Researcher: The binder covers a surface of helices, strands and loops on a GNAT family acetyltransferase from Peptostreptococcaceae, where hydrophobic patches lie among charged side chains.

The target sequence is: MFKIKHFNDLTVEEFYEIAKARYEVFACEQHIFEENDFDDTDKVSYHVFSYDNDKIVAYLRIIPKEFSYYENTGIGRVLVLKEYRRSGLAKKMVYFAIDFITEILKEDSISLSAQEYISSLYEKCGFIAVSDVYLEVGIPHVEMEYNKFRDIKVLMEKNNPSEYPKFDLPEGFSLVKYKDGYEKDWAKIQTDLEQFESIDEALKCFKDTFLDVTDDVYKKCFFIQNKDGKNIATASIWNGNHFGKTLQRIHWVAVSKEYQGLGLAKSLVSAALDVFNELGFKDYIYLTSQVSSYKALNIYSKFGFIPYTDKMPINWDMDEKEFEKETKYAWKQINLLSKKK

The starting minibinder, 92 residues long, is: GSSSLYFNDNRDEIREMRKFMRVKPLVKEYLKRNGLDPDDDGSGDDDDHEGDDPVSKRLRKLLRQFREAASAQDPDAEKLERQILRILRENE

Structure prediction before any mutation:
């Protein structure tokens, strides 16, 4: 069972046992003598520790954001006594610290400097390396970050919509425009990807969005068919008013799960830009998405779509005061998720 | 988890369209109670709607505008929703 206390709430006995555990691991075992292990950061930190028979056997400190070397709340002085390693205790302790930081301190990001040889422990806890390996007191280290997942909305724009790479469909696939009856396939594709609660709901949405609107669904909605003529992917050009005027966006892009990973998404984006230009639109094109779509966002970037980070768009479900901070956090998550193996 | 490949912000779009899909039947029920075709959206020739009461004409126009605004993520969608619900409440 882990205890957590601010320095000001530690008993003399608790601090004594913390000091013994830190001395045993960092001085006696690791031979770190170049710097004093105890610094004034201890006095502003939360101390996480676990006892076995009156002895502290696992410990770390949590450094509040305002006192951290990083932009984020820090974790440091992580130890488990040698006899207690190989029991999963370190992983449990790190999870306990993450939960406290995210749920009690309400901080989304955590930074630490990990000794390289143990970095896999932090990776299993959701940390991602954000630096190359460096030496600290002669020991290899890597800076790592944990960022609480938040599926924040993002926007990408393309200011040169007539200039883009062309990606042909893989062999065995064909591109077709919407025909009456294809809404059933659209509804199944979207519902199998869990976008709707039922096929019936998806059909109603398609009818209200496309069929009952004045825009020409036959020109703006298209599908990829497999060799059997089955519709297995779709995309559309659709109106958007996130900038105070009617613009076109790439939307309703979906690839059936069985056909993902075959390069079809690039062909859909290429086809959407073909449709945009064939219809004679003269303004820029954009799209709206979210952090969880980072793989798709990487595809869009290959077509020259870039992150939008200026003024908050119209009808954006976010506090305007938070837009700059939230957007920065979203793109940080996207970039880190894109570098993950 | 979030391992599925999602391309767009479909969840937010679908949330806005669900608001439309909930309001649409309420307007259709009002039209039907007043002896009008609930499937006629009023977008045709004005002569075809001669004799319709002013409230039904207004509701048809607002519903069409609401659908278009909701599908385009237009901020007017919220105003249009409130206007429709107010009119329905006032004419129960």
């Amino acid at each position: 069972m882990f205890k957590i206390k601010h320095f000001n709430d530690l008993t003399v006995e608790e601090f004594y046992e913390i000091a013994k555990a830190r001395y045993e691991v960092f001085a006696c075992e690791q031979h770190i003598f170049e710097e004093n292990d105890f610094d004034d950061t201890d006095k502003v930190s939360y101390h996480v520790f676990s006892y076995d028979n009156d002895k502290i056997v696992a410990y770390l400190r949590i450094i509040p954001k305002e006192f951290s070397y990083y932009e984020n709340t820090g974790i440091g002085r992580v130890l488990v006594l040698k006899e207690y390693r190989r029991s999963g205790l370190a992983k449990k302790m790190v999870y306990f610290a993450i939960d406290f930081i995210t749920e009690i301190l309400k901080e989304d990001s955590i930074s630490l400097s990990a000794q390289e040889y143990i970095s896999s422990l932090y990776e299993k806890c959701g940390f991602i390396a954000v630096s190359d390996v460096y030496l600290e007191v002669g020991i290899p280290h890597v800076e790592m970050e944990y960022n609480k997942f938040r599926d924040i909305k993002v926007l990408m724009e393309k200011n040169n919509p007539s200039e883009y790479p062309k990606f042909d469909l893989p062999e065995g696939f064909s591109l077709v425009k919407y025909k009456d009856g294809y809404e059933k396939d659209w509804a199944k594709i979207q519902t199998d990807l869990e976008q709707f609660e039922s096929i019936d709901e998806a059909l109603k949405c398609f009818k209200d969005t496309f069929l009952d609107v004045t825009d020409d669904v036959y020109k703006k909605c298209f599908f990829i068919q497999n060799k059997d003529g089955k519709n297995i992917a779709t995309a559309s050009i659709w109106n958007g008013n996130h900038f105070g005027k009617t613009l076109q966006r790439i939307h309703w892009v979906a690839v059936s799960k069985e056909y993902q990973g075959l390069g079809l998404a690039k062909s859909l984006v290429s086809a959407a830009l073909d449709v945009f230009n064939e219809l004679g639109f003269k303004d820029y094109i954009y799209l709206t998405s979210q952090v969880s779509s980072y793989k798709a966002l990487n595809i869009y970037s290959k077509f020259g779509f870039i992150p939008y980070t200026d003024k908050m768009p119209i009808n954006w479900d976010m506090d305007e005061k938070e837009f700059e901070k939230e957007t920065k956090y979203a793109w940080k998550q996207i970039n880190l998720l894109s570098k993950k193996k | 988890g979030s391992s599925s490949l999602y391309f767009n912000d479909n969840r937010d779009e679908i949330r806005e369209m669900r608001k439309f899909m909930r309001v649409k039947p309420l307007v259709k029920e009002y039209l039907k109670r007043n002896g009008l075709d609930p499937d006629d959206d009023g977008s045709g020739d004005d002569d075809d709607h001669e004799g319709d009461d002013p409230v039904s004409k207004r509701l048809r126009k607002l519903l069409r505008q609401f659908r278009e605004a909701a599908s385009a993520q237009d901020p007017d969608a919220e105003k249009l929703e409130r206007q429709i619900l107010r009119i329905l409440r006032e004419n129960e």

Modeller: All structures and binding effects here are computed, so treat them as plausible guesses rather than measurements. Residues numbered up to 92 are the binder's in this discussion, and higher numbers are the target's. Each round alters the best design so far, the parent.

Researcher: Is Q73->Y good or bad for binding?

Modeller: Neither, by prediction, so the parent stays. In this loop, both side chains rest against target H242. Tyrosine adds packing on N315 and hydrogen-bonds to its backbone, replacing a bond from the binder's backbone, with no evident net benefit.

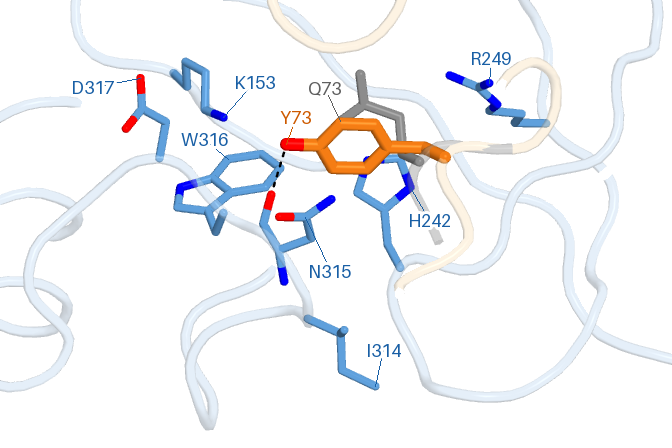
Q73->Y near target H242 and N315, with the old side chain gray, the new one orange and target residues blue. Throughout, dashed lines are the polar contacts of just the one model drawn; the text follows the consensus of the predictions, so the two can differ.

Researcher: What impact do F7->Y and E13->Q have?

Modeller: Predicted binding strengthens, and both are kept. Loop residue 7 stays among target V253, V255, A265 and A296, while its packing on Y300 gives way to a backbone hydrogen bond. In helix 1, Q13 trades a salt bridge with R249 for a hydrogen bond and touches H251 as well as W252. Either substitution could be responsible.

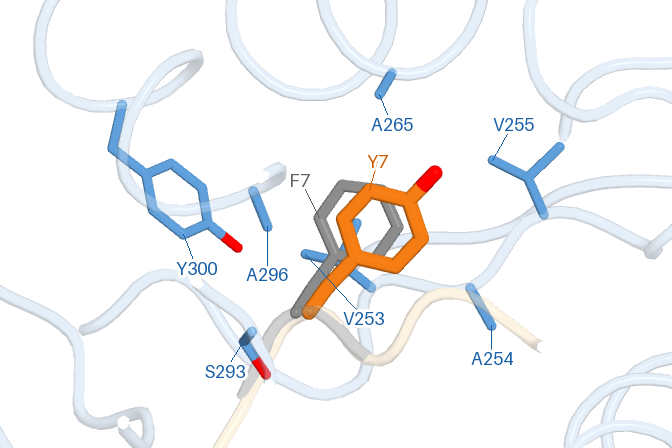
F7->Y among target V253, V255, A265, A296 and Y300.

Researcher: How does I14->W rank against the parent?

Modeller: Far below it in predicted binding. I14, in helix 1, nestles against target Q195, F196 and W252. The variant cannot be placed reliably, but the bulky indole is probably too large for a site that suits isoleucine.

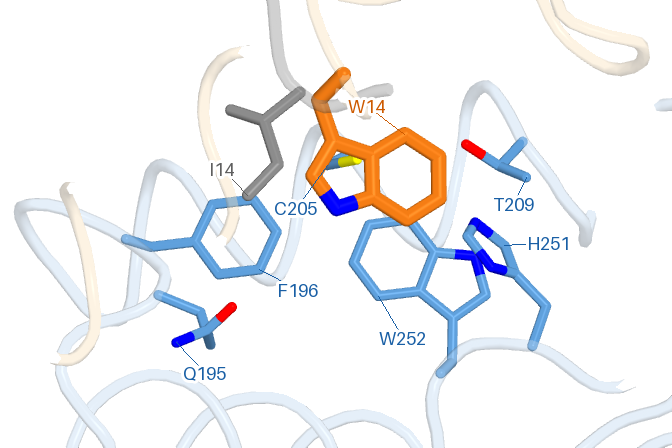
I14->W laid onto the parent's pose, near target Q195, F196 and W252.

Researcher: Does binding go down after R18->Q and S71->A?

Modeller: Yes, it is predicted to fall sharply, leaving no dependable bound structure. Glutamine lacks the charge for the salt bridge from helix 1 to target E201. S71, in helix 2, bonds to R249 through backbone that alanine also has. That makes the lost charge a suspect, though this round cannot isolate it.

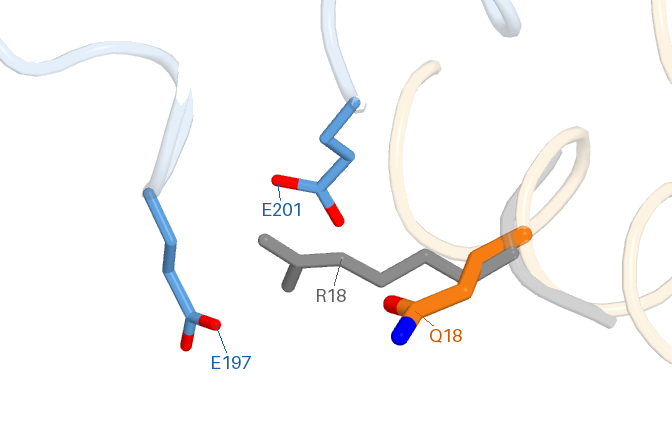
R18->Q overlaid on the parent's pose, beside target E197 and E201.

Researcher: Are L5->Y and R58->K good or bad?

Modeller: Good for predicted binding, and both carry forward. L5 offers a backbone hydrogen bond to target Q260, whereas Y5 bonds to the backbone of S293, K295 and A296 and lies against S293 and A296. Its loop neighbour S4 also gains contact with L193. Position 58, in helix 2, has no lasting contact either way, so tyrosine is the likelier, though unproven, contributor.

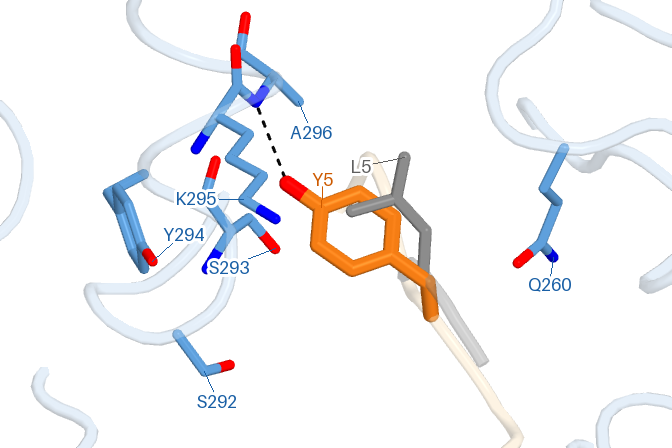
L5->Y with target Q260, S293, K295 and A296.

Researcher: How do Q13->H and R67->E affect binding strength?

Modeller: Computed binding weakens greatly, and the variant's placement is uncertain. In the parent, Q13 meets target R249, H251 and W252, and R67 in helix 2 lies against D208 and V213. Glutamate may be repelled by D208, or the rigid histidine may fit poorly.

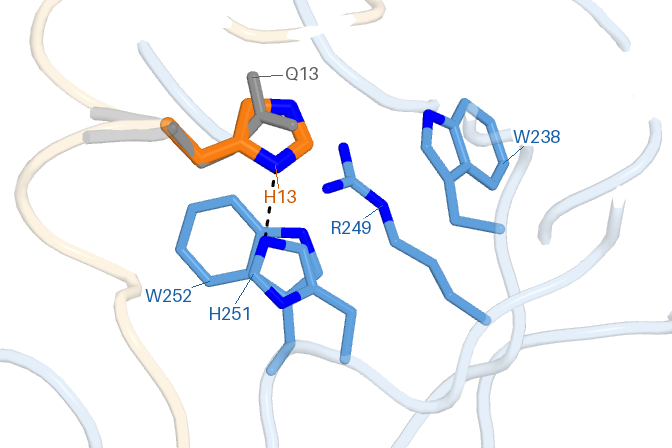
Q13->H beside target R249, H251 and W252.

Researcher: Where does D9->L with K24->G rank?

Modeller: Far below the parent, the predictions say, with no trustworthy pose. Loop residue D9 sits against target K153, T288 and S289, pairing backbones with T288, and leucine may not suit that polar setting. Glycine removes K24's salt bridge to D208 and could also loosen helix 1.

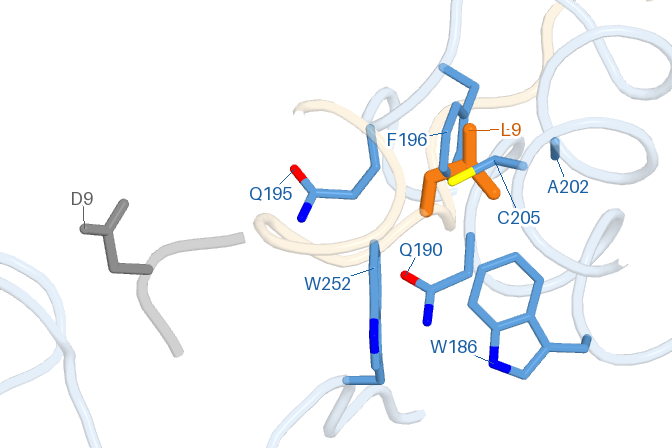
D9->L superimposed on the parent's pose, with target Q195, F196 and W252.

Researcher: Does binding drop with Y6->W and R18->G?

Modeller: Yes, modelled binding drops steeply, and the new contacts are unresolved. Loop residue Y6 touches target L193 and Q195 and hydrogen-bonds to the L193 backbone, an arrangement tryptophan may not reproduce. The charge facing E201 is also gone again, but once more alongside another substitution.

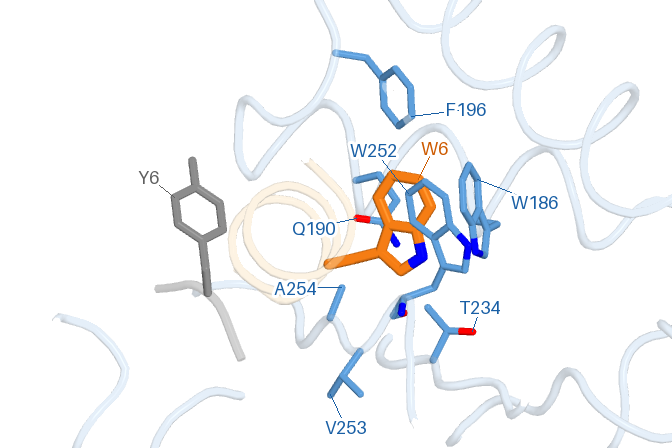
Y6->W laid onto the parent's pose, with target W186, F196 and W252.

Researcher: Good or bad: D9->E with D74->N?

Modeller: Very bad for predicted binding, with no reliable complex to inspect. Glutamate keeps the charge, but its extra length might disturb the backbone pairing at target T288. Asparagine removes the charge from a loop residue that hydrogen-bonds to N241. Which matters more is unclear.

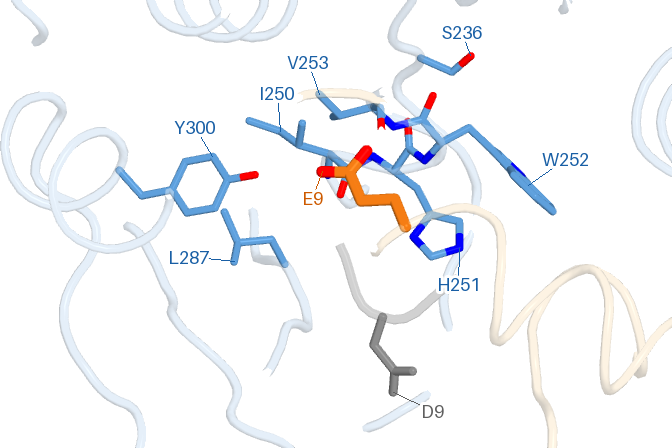
D9->E overlaid on the parent's pose, with target I250, H251, W252 and V253.

Researcher: What is the impact of Y5->L and Y7->L?

Modeller: Expected binding strength decreases. L5 only grazes the target, losing tyrosine's hydrogen bonds. L7 leaves the pocket of V253, V255, A265 and A296 for L193, Q195 and A254, and binder S4 lets go of L193. One or both rings seem to hold this loop in position.

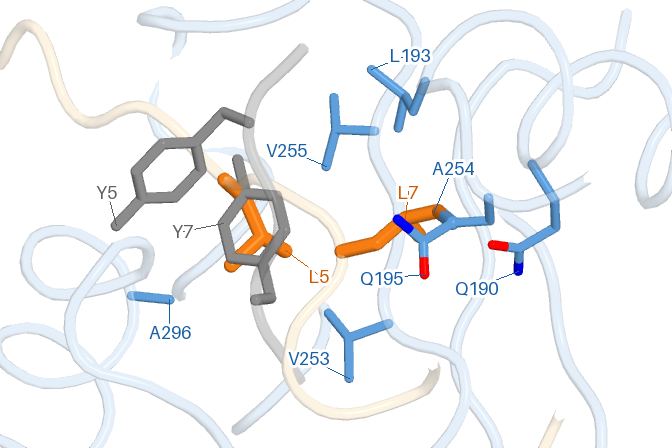
Y5->L and Y7->L near target L193, Q195, V253, A254 and A296.

Researcher: How should M17->L with R67->P be ranked?

Modeller: Far below the parent in modelled binding, without a settled pose. M17, in helix 1, lies against target C205 and D208, where branched leucine may fit less easily. Proline removes the arginine beside D208 and V213 and may distort helix 2.

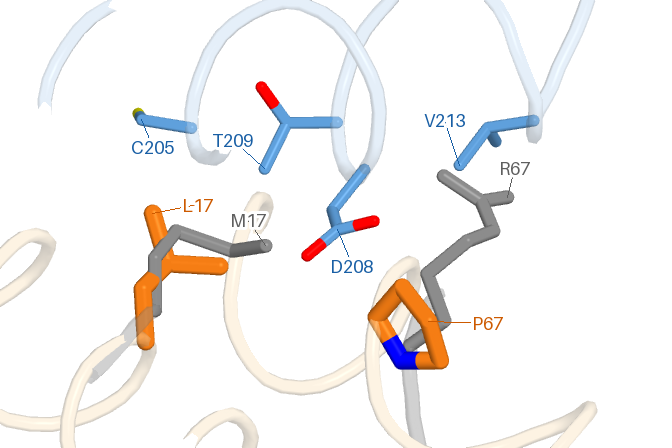
M17->L and R67->P with target C205, D208, T209 and V213.

Researcher: Do N8->D and E92->A lower binding?

Modeller: No, it is predicted to stay level, and the parent is retained. In the loop, D8 keeps hydrogen bonds to the target backbone at W252 and V253 but loses those at I250 and T288, plausibly because aspartate lacks an amide donor. A new bond from binder N10 to H251 may compensate. Terminal residue 92 makes no persistent contact in either form.

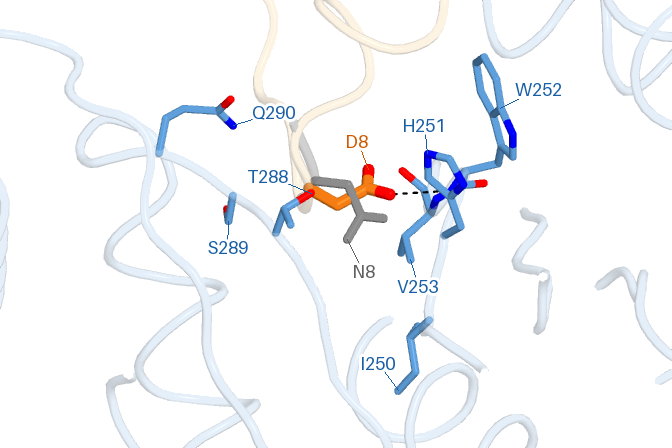
N8->D among target I250, H251, W252, V253 and T288.

Researcher: Are M21->K and A72->I good or bad?

Modeller: Very bad for computed binding. M21, in helix 1, rests on target K204 and C205, while lysine merely brushes them, perhaps repelled by K204. In helix 2, I72 preserves alanine's contacts with N239 and N241, so suspicion leans toward position 21. Farther off, binder Y5 loses its bonds to S293 and K295.

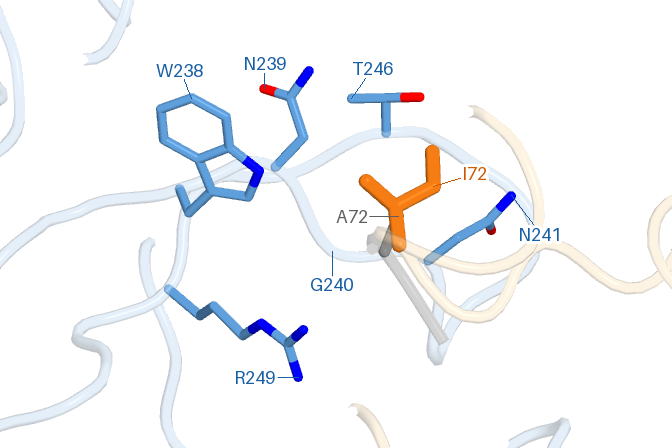
A72->I beside target W238, N239 and N241.

Researcher: What does Q73->Y do to binding in the current parent?

Modeller: Predicted binding strength increases, and the substitution is kept. Y73 again lies against target H242 and N315 and bonds to the N315 backbone, here giving up glutamine's bond to R249. Elsewhere, binder N8 gains a hydrogen bond to Y300 and N10 to Q195 and H251, while D74 loses its bond to N241. The same substitution is neutral in the starting design, so the background appears to matter, though the local contacts do not explain why.

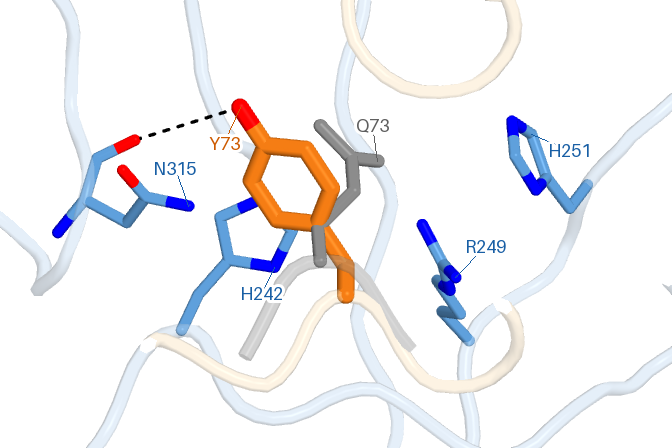
Q73->Y with target H242, R249, H251 and N315.

Researcher: Where does R67->L rank against this parent?

Modeller: Far below it in predicted binding, with no credible placement. R67 now forms salt bridges with target D208 and D212 and touches V213. Leucine cannot pair with either acid, suggesting that this patch needs arginine's charge and reach. The paired rounds with glutamate and proline fit that reading.

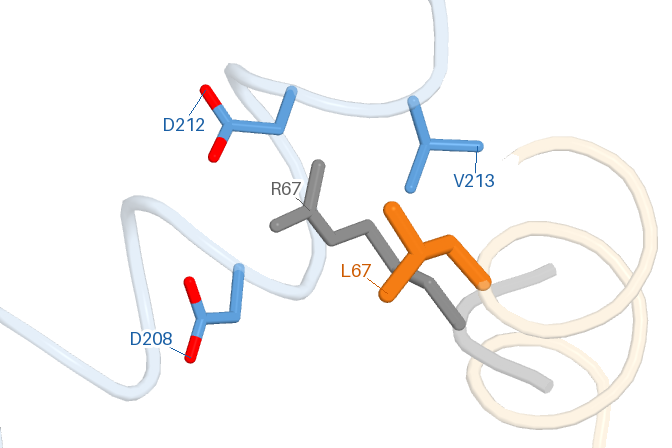
R67->L beside target D208, D212 and V213.

Researcher: Which design is best overall?

Modeller: The one carrying L5->Y, F7->Y, E13->Q, R58->K and Q73->Y. It is predicted to bind far better than the start, with a confidently modelled interface.

Its sequence is: GSSSYYYNDNRDQIREMRKFMRVKPLVKEYLKRNGLDPDDDGSGDDDDHEGDDPVSKKLRKLLRQFREAASAYDPDAEKLERQILRILRENE

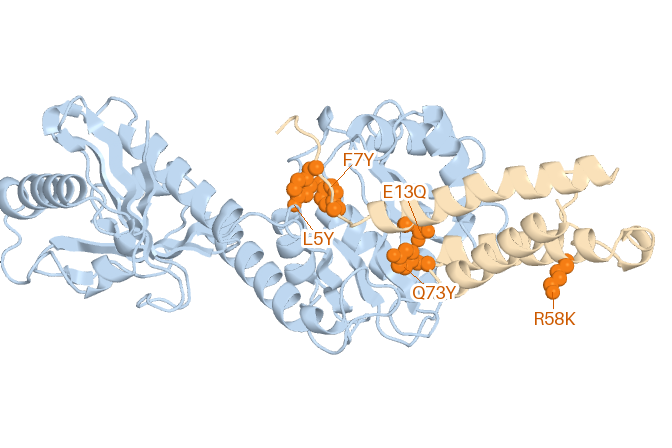
The final complex, with the target pale blue, the binder pale orange and side chains that differ from the start as orange spheres.

Researcher: What does this target want from a binder?

Modeller: The predictions favor a tyrosine-rich loop, with Y5 and Y6 hydrogen-bonding to target backbone and an aromatic ring at 7 in the pocket around V253 and V255. Position 8 appears to accept asparagine or aspartate, and D9 pairs backbones with T288.

In helix 1, they favor moderately sized hydrophobic side chains at 14, 17 and 21, polar Q13 near target R249, and positive charges at 18 and 24 facing E201 and D208. Farther along, they favor arginine at 67 against D208 and D212 and, in the improved background, tyrosine at 73.

The clearest things to avoid are tryptophan at 14 and leucine at 67, since each is judged alone. Paired substitutions give more tentative warnings against leucines at 5 and 7, replacing D9, lysine at 21, and removing the charges at 18 or 24.